# Side-chain substitutions in a minibinder against Immunity protein 50

The binder covered an acidic surface of Immunity protein 50 from Actinomycetes, where strands and neighbouring loops presented aspartates and glutamates around a few aromatic side chains. All structures were computed rather than measured, and each effect reflects how a predictive model rated the interface.

Target sequence: MTKNYPEFPDLTDVYLEDSYVLGISETPGTVVFSLDLVLTPGHPRYQTPPPDEQYCYAKAELVFAEVTGVRWPRRSDLTFTDATGEVDLGNIDTMVYRNDHYELTGDWGEVHIYTTQPPRLTFG

Starting minibinder, 67 residues: NPLTEQEQAILRQLEKAVERVEELPDIIRLFRRLIRARAQGDKRLQRKVLAKVPDPEARALFEEYLR

Predicted structure:
Amino acid sequence: MTKNYPEFPDLTDVYLEDSYVLGISETPGTVVFSLDLVLTPGHPRYQTPPPDEQYCYAKAELVFAEVTGVRWPRRSDLTFTDATGEVDLGNIDTMVYRNDHYELTGDWGEVHIYTTQPPRLTFG
Amino acid sequence: NPLTEQEQAILRQLEKAVERVEELPDIIRLFRRLIRARAQGDKRLQRKVLAKVPDPEARALFEEYLR
């Protein structure tokens, strides 16, 4: 069974591919992506984007709970600093669920997160 | 939309300027993303794309395009 990320209730009205990863943390049983998250207009927190931006961004955490295993087939320590001094790790280029784990990729690498729990978003 | 003459010229310049040939496909992908960001008036995305360009001569060409 394979699910794409919009099939999860918390992720239906977001756009991960242009969201920015601000950090990735692992603690026992939990993986958290700290995000500058793109909300699409259907999201309850959506607001009209500022001038000079096409997207509505919100600070959020993407949380994987009850994690029984984490694998990193590849990982990068690269960071990106823009002209205003803001730092990010890149985007979430892909996210899929395959039977018993999530597979996420981006400039920061590829991670496999083993859990049966759906991903949850928490906001600032 | 088809590329403008300026955009085509920059692509040709990127092919000649990039030091590490293996980086060229990613740099071209970043330039196409920059074209869309400029067309949308998205200054934030322009900054983020520029931050990812590894080759300094390629980055200078991107900056020239944005002027």
């Amino acid at each position: 069974m394979t699910k794409n990320y919009p099939e999860f209730p918390d992720l239906t009205d977001v756009y991960l591919e242009d969201s920015y990863v601000l950090g990735i943390s692992e603690t026992p049983g939990t993986v958290v992506f700290s995000l500058d998250l793109v909300l699409t207009p259907g999201h309850p927190r959506y607001q009209t984007p500022p001038p000079d931006e096409q997207y509505c961004y919100a600070k959020a955490e993407l949380v994987f709970a009850e994690v029984t295993g984490v694998r990193w087939p590849r990982r990068s320590d690269l960071t990106f600093t823009d002209a205003t001094g803001e730092v990010d790790l890149g985007n979430i280029d892909t996210m899929v669920y395959r039977n018993d784990h999530y597979e996420l990729t981006g400039d920061w690498g590829e991670v496999h997160i083993y859990t049966t729990q759906p991903p949850r978003l928490t906001f600032g | 939309n088809p590329l403008t003459e300026q955009e085509q010229a920059i692509l040709r310049q990127l092919e000649k300027a990039v030091e590490r040939v293996e980086e060229l496909p990613d740099i071209i992908r970043l330039f196409r993303r920059l074209i869309r960001a400029r067309a949308q008036g998205d200054k934030r995305l322009q900054r983020k794309v520029l931050a990812k360009v590894p080759d300094p001569e390629a980055r200078a060409l991107f900056e020239e395009y944005l002027r």

The binder made most of its contacts through its third helix, with others from the second helix and the loop between them. Each variant was built on the working design, the best so far, which was initially this starting sequence. Residues belong to the binder unless identified as the target's.

## 1. Arg33 and Ala51

Asparagine in place of Arg33 was paired with leucine in place of Ala51. Arg33, in the second helix, had formed a salt bridge with target Asp18, while Ala51, in the third, had rested against target Asp82. The mutant was classified as affinity-reducing in the prediction. No reliable binding arrangement emerged, and either lost charge pairing or added bulk could have been responsible.

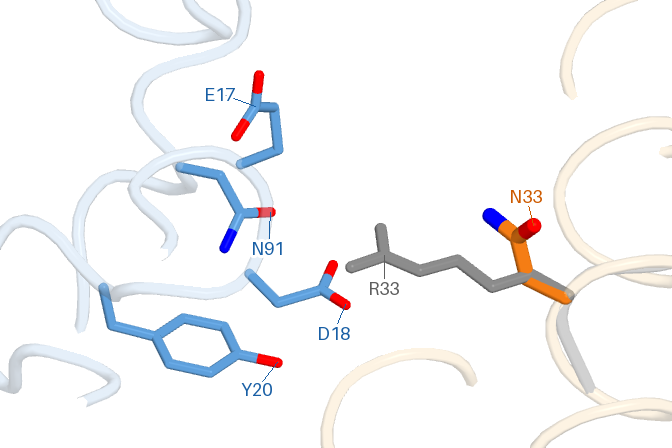
Asparagine (orange) in place of Arg33 (gray), overlaid on the earlier pose, with target Glu17, Asp18 and Asn91 in blue. Throughout, dashed lines are the polar contacts of just the one model drawn; the description keeps to bonds found in a majority of the models.

## 2. Arg44 and Lys48

This design put glutamate in place of both Arg44 and Lys48 on the third helix. Arg44 had paired with target Asp36 and lain against target Glu53 and Tyr57. Lys48 had touched target Tyr20 and formed salt bridges with target Asp82, Glu86 and Asp88. The substitutions weakened predicted binding. The binder's placement became uncertain, plausibly because both new carboxylates were repelled by the acidic surface.

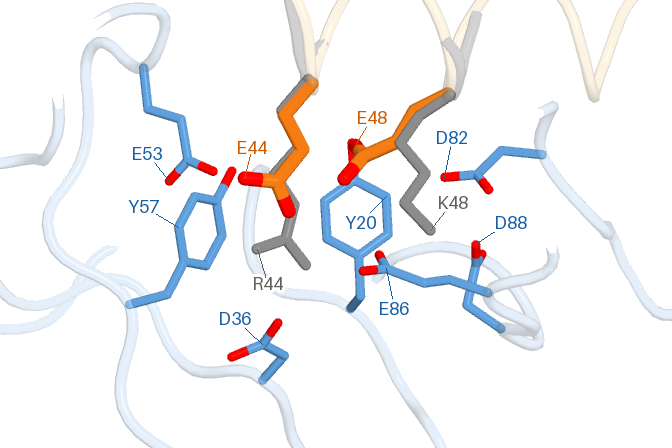
Glutamates in place of Arg44 and Lys48, overlaid on the earlier pose near target Asp36, Asp82, Glu86 and Asp88.

## 3. Ala51

Tyrosine in place of Ala51 exchanged the methyl group beside target Asp82 for an aromatic ring. If this substitution was introduced, binding was expected to weaken. The complex could not be modelled with confidence, and the space may have been too tight for a ring.

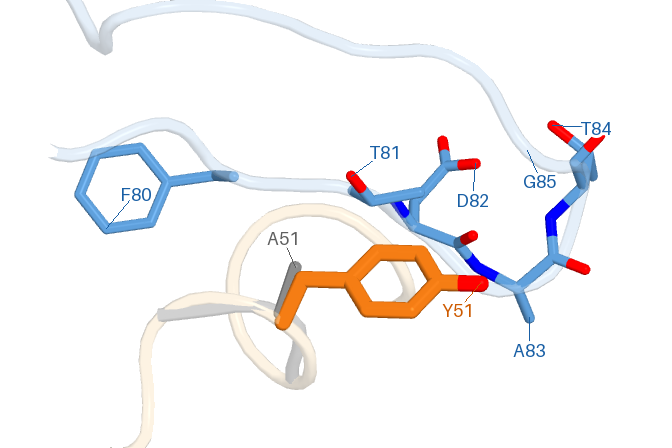
Tyrosine in place of Ala51, superimposed on the earlier pose near target Phe80, Thr81 and Asp82.

## 4. Asp42 and Lys52

Leucine in place of Asp42 came with arginine in place of Lys52. From the loop, Asp42 had touched target Glu53 and hydrogen-bonded to both the backbone and side chain of target Gln54. Lys52, in the third helix, had lain against target Phe80, hydrogen-bonded to target Asn91 and paired with target Asp107. The computed verdict was that binding worsened. No dependable contacts could be assigned. Leucine's inability to form side-chain hydrogen bonds offered one explanation, although the two effects were not separated.

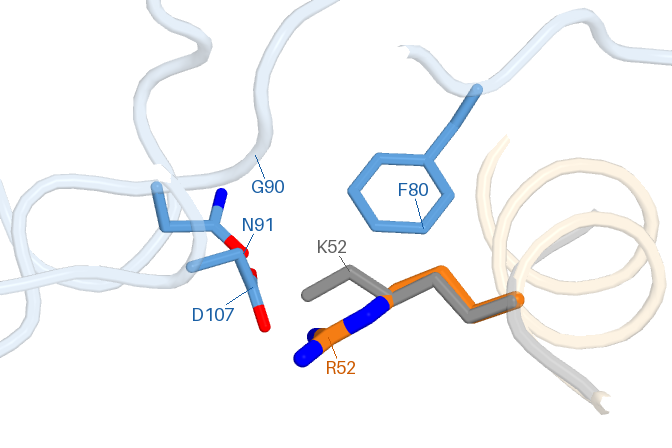
Arginine in place of Lys52, overlaid on the earlier pose beside target Phe80, Asn91 and Asp107.

## 5. Arg33

Leucine in place of Arg33 put a hydrocarbon side chain where a positive charge had met target Asp18. The predicted classification was affinity-reducing. The binding geometry was unresolved, but the result suggested that arginine's charge or reach helped the starting design.

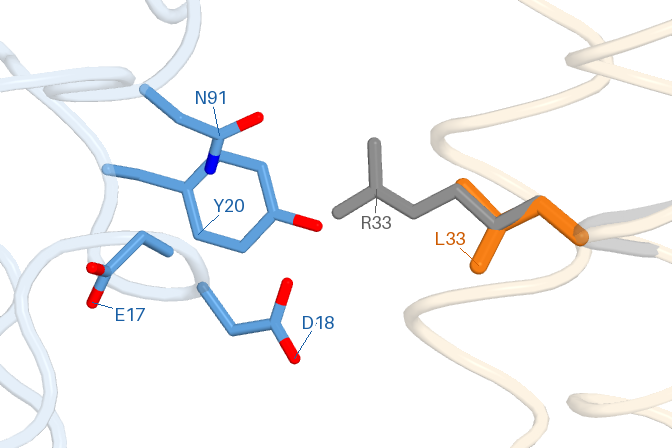
Leucine in place of Arg33, superimposed on the earlier pose near target Glu17 and Asp18.

## 6. Arg47 and Ala51

This design carried asparagine in place of Arg47 and valine in place of Ala51. Both original residues had touched target Asp82 from the third helix, with Arg47 forming a salt bridge to it and also contacting target Thr84. Together the substitutions weakened modelled binding. No convincing placement was found, and the missing charge, valine's branching or both may have mattered.

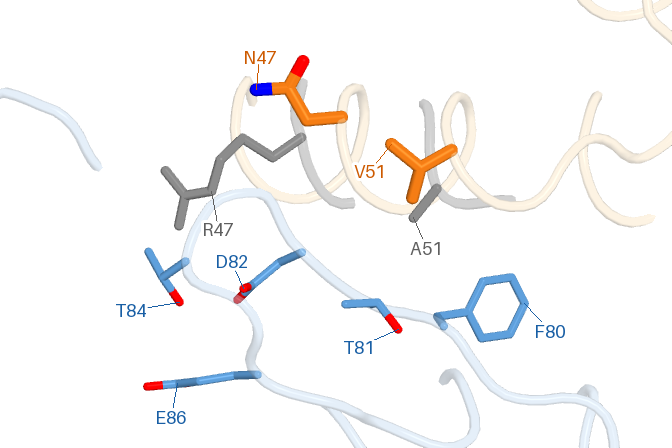
Asparagine in place of Arg47 and valine in place of Ala51, with target Asp82, Thr84 and Glu86.

## 7. Arg33 and Asp42

Threonine in place of Arg33 and asparagine in place of Asp42 altered the respective partners of target Asp18 and Gln54. With both introduced, binding was expected to weaken. The new contacts were uncertain. Asparagine kept roughly the shape of aspartate, but changed its charge and hydrogen bonding, and its effect could not be distinguished from threonine's.

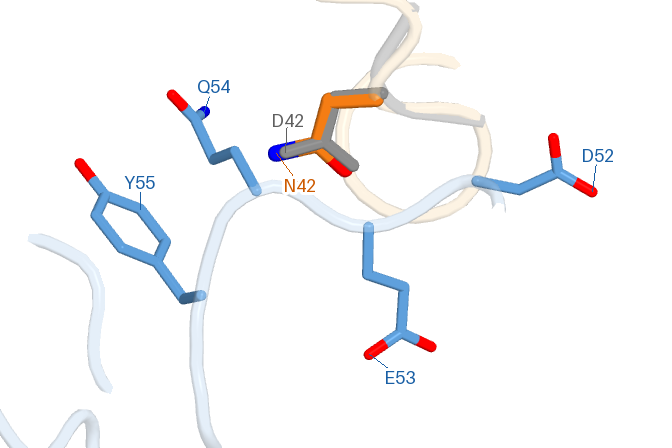
Asparagine in place of Asp42, overlaid on the earlier pose beside target Glu53 and Gln54.

## 8. Arg47 and Ala51

Tyrosine in place of Arg47 and leucine in place of Ala51 again changed the pair touching target Asp82. The predicted verdict was worse binding, so the starting sequence remained the working design. The variant had no well-defined position on the target. Crowding at position 51 was again plausible, as was the loss of the Arg47 salt bridge.

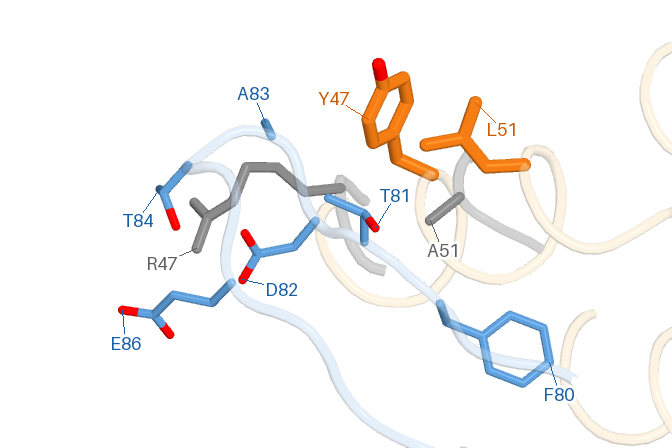
Tyrosine in place of Arg47 and leucine in place of Ala51, with target Phe80, Asp82 and Thr84.

## 9. Lys52 and Pro54

This design put arginine in place of both Lys52 and Pro54. Lys52 had contacted target Phe80, Asn91 and Asp107, whereas Pro54, in the loop after the third helix, had made no consistent contact. The mutant was classified as strongly affinity-enhancing in the prediction and became the working design.

Arg52 kept the lysine's interactions, and Arg54 only grazed target Leu78, Thr79 and Phe80, so the contacts did not explain so large a gain. Extra positive charge or a less constrained loop may have helped, but neither substitution could be credited alone.

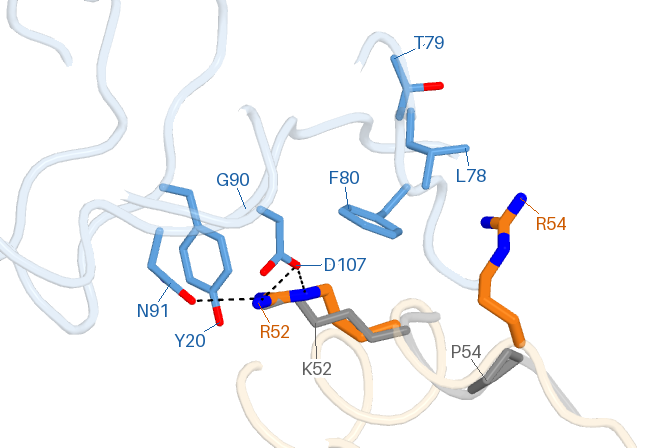
Arginines in place of Lys52 and Pro54, with target Leu78, Phe80, Asn91 and Asp107.

## 10. Arg33 and Lys43

Tyrosine in place of Arg33 accompanied asparagine in place of Lys43. In the working design, Arg33 had paired with target Asp18 and hydrogen-bonded to target Asn91 and the backbone of target Glu17. Lys43, early in the third helix, had rested against target Asp52, their backbones sharing a hydrogen bond. The substitutions greatly weakened predicted binding. The arrangement became unreliable, perhaps because two positive charges had been withdrawn from an acidic interface.

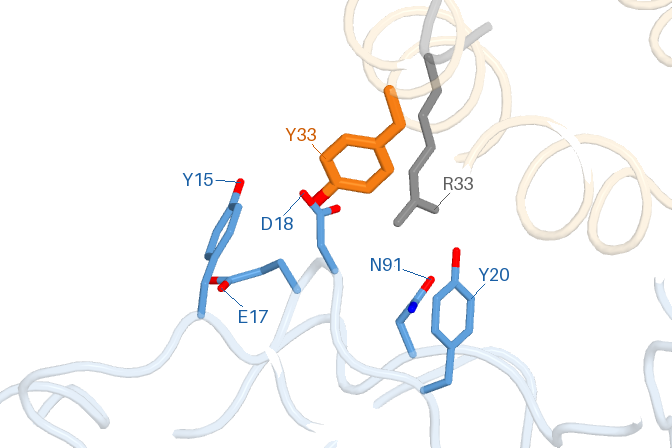
Tyrosine in place of Arg33, with target Glu17, Asp18 and Asn91.

## 11. Gly41 and Arg44

Arginine in place of Gly41 was combined with lysine in place of Arg44. Gly41, in the loop, had brushed target Asp52. Arg44 had paired with target Asp36 and touched target Glu53 and Tyr57, hydrogen-bonding to the latter. If both were introduced, binding was expected to improve, and this became the working design.

Arg41 only skimmed target Asp52 and Glu53. Lys44 retained the salt bridge and packing without the hydrogen bond. Nearby, Arg47 gained a salt bridge with target Glu86 and lost contact with target Ala83. Added charge or a better fit at position 44 could have contributed.

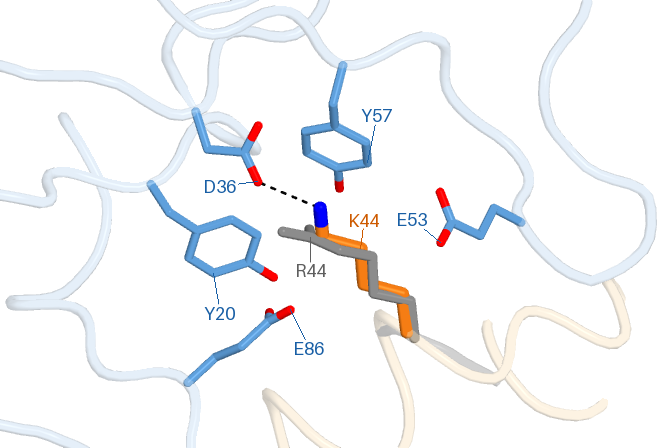
Lysine in place of Arg44, with target Asp36, Glu53, Tyr57 and Glu86.

## 12. Lys44

Arginine in place of Lys44 restored the earlier partner of target Asp36 while retaining Arg41. The computed verdict was that binding worsened, so lysine stayed. The hydrogen bond to target Tyr57 returned, but Arg47 lost its salt bridge with target Glu86. This comparison isolated a preference for lysine, possibly because its smaller end group let neighbouring charges pair more favorably.

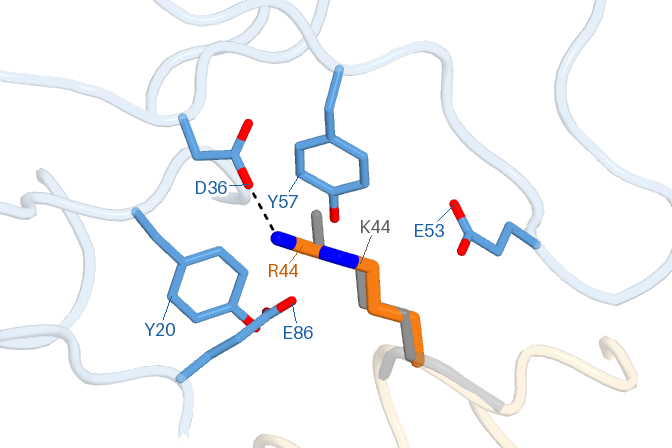
Arginine in place of Lys44, with target Asp36, Tyr57 and Glu86.

## 13. Lys44

Phenylalanine in place of Lys44 put a ring where lysine had met target Asp36, Glu53 and Tyr57. The predicted classification was strongly affinity-reducing. No trustworthy complex resulted, probably because a bulky, neutral ring could not complement target Asp36.

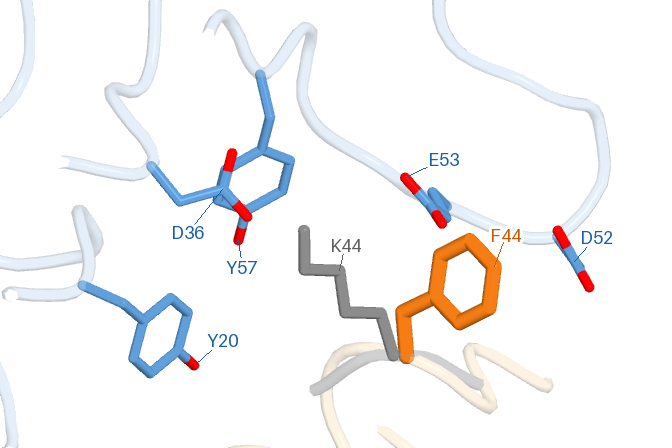
Phenylalanine in place of Lys44, overlaid on the earlier pose near target Asp36, Glu53 and Tyr57.

## 14. Leu45 and Lys48

Histidine in place of Leu45 came with glycine in place of Lys48. Leu45, in the third helix, had lightly touched target Tyr20 and Gln54, while Lys48 had engaged target Tyr20, Asp82, Glu86 and Asp88. The pair sharply weakened modelled binding. The interface was unresolved. Glycine could make no side-chain salt bridges and may have loosened the helix, although histidine's share was unknown.

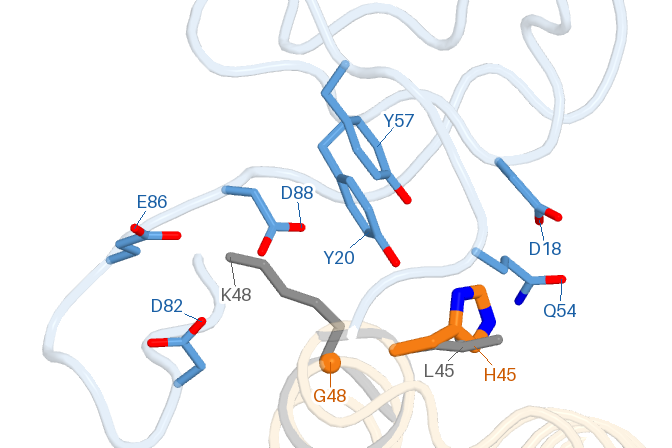
Histidine in place of Leu45 and glycine in place of Lys48, overlaid on the earlier pose near target Tyr20, Asp82, Glu86 and Asp88.

## 15. Lys44 and Ala51

Leucine in place of Lys44 and methionine in place of Ala51 changed the side chains facing target Asp36 and Asp82, respectively. With both introduced, binding was expected to weaken greatly. The binder could not be placed reliably, consistent with a need for charge at position 44, a small residue at position 51, or both.

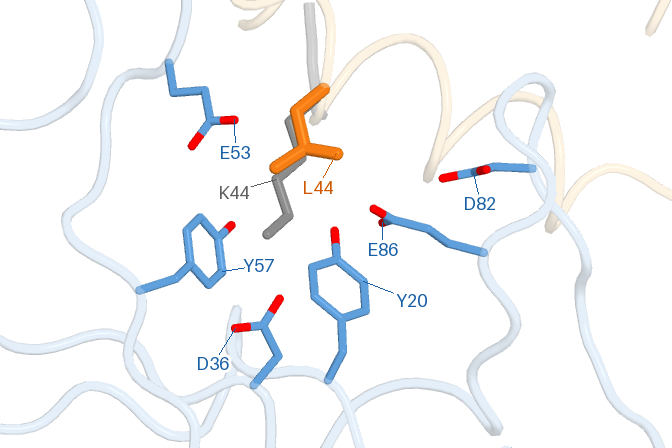
Leucine in place of Lys44, superimposed on the earlier pose near target Asp36, Glu53 and Tyr57.

## 16. Leu45

Alanine in place of Leu45 shortened a side chain that had grazed target Tyr20 and Gln54. The predicted verdict was improved binding, and this became the working design.

Ala45 still brushed target Tyr20. Arg52 gained a salt bridge with target Asp88 but lost its hydrogen bond to target Asn91. Arg33 lost its salt bridge with target Asp18, and Asp42 its hydrogen bond to the side chain of target Gln54. These exchanges did not clearly explain the gain, though less bulk may have let the helix settle differently.

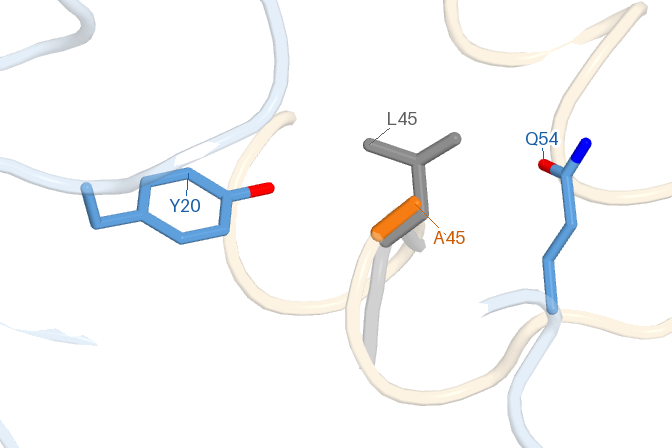
Alanine in place of Leu45, with target Tyr20 and Gln54.

## 17. Asp42

Glutamine in place of Asp42 changed the loop residue that had touched target Glu53 and still hydrogen-bonded to the backbone of target Gln54. The mutant's computed classification was strongly affinity-reducing. Its contacts could not be established, but a longer, neutral side chain may have fitted that backbone poorly.

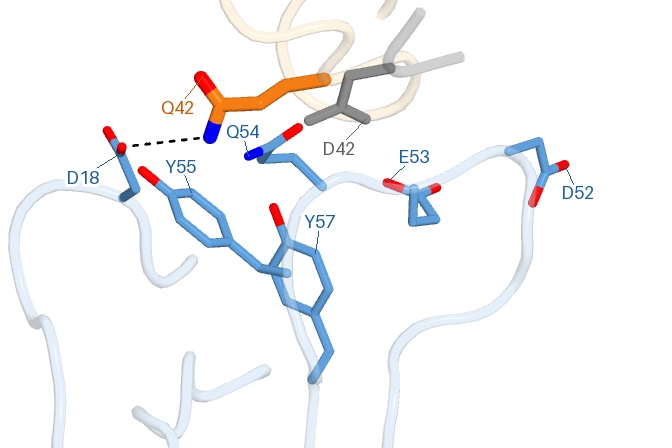
Glutamine in place of Asp42, with target Asp52, Glu53 and Gln54.

## 18. Asp42

Tyrosine in place of Asp42 introduced a ring where aspartate had met target Glu53 and Gln54. The substitution greatly weakened predicted binding. The binder shifted, and Tyr42 lay against target Glu53 without the contacts to target Gln54. The site appeared to prefer a short carboxylate.

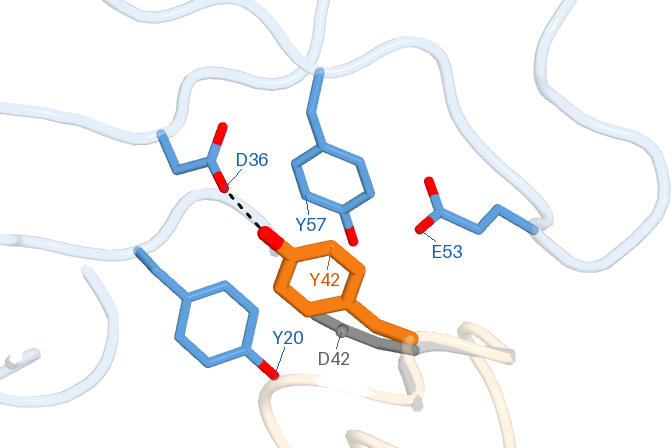
Tyrosine in place of Asp42, with the earlier binder overlaid on the new pose near target Tyr20, Asp36, Glu53 and Tyr57.

## The resulting binder

Design 16 ranked best overall, with far better predicted binding than the start. It carried arginine in place of Gly41, Lys52 and Pro54, lysine in place of Arg44, and alanine in place of Leu45.

Final sequence: NPLTEQEQAILRQLEKAVERVEELPDIIRLFRRLIRARAQRDKKAQRKVLARVRDPEARALFEEYLR

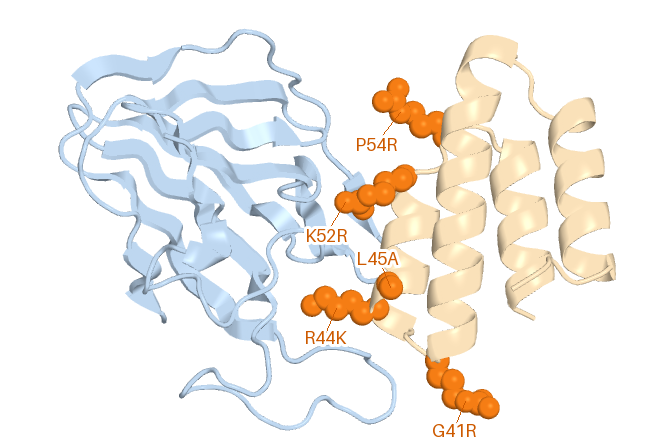
The whole final complex, with the target in pale blue, the binder in pale orange and side chains that differ from the start as orange spheres.

## What the target favored

The predictions favored a positively charged third helix laid across the target's carboxylates. In the final complex, Lys44 paired with target Asp36 and lay against target Tyr20, Glu53 and Tyr57, a position where lysine outranked arginine. Arg47 paired with target Asp82, and Lys48 with target Asp82, Glu86 and Asp88. Arg52 met target Phe80 and Asp88, while Arg54 rested on target Leu78, although these two arginines were favored only as a pair. At the other end of the helix, Asp42 and the Lys43 backbone hydrogen-bonded to the backbone of a target loop, and Gln40 touched target Gln54.

The predictions also favored aspartate at position 42 and alanine at positions 45 and 51. They disfavored larger residues at 42 and 51, hydrophobic residues at 44, and designs that removed or reversed the helix's positive charges, though positions 43, 47 and 48 were changed only in combination. Every design replacing Arg33 also ranked lower, even though the final complex lacked its salt bridge.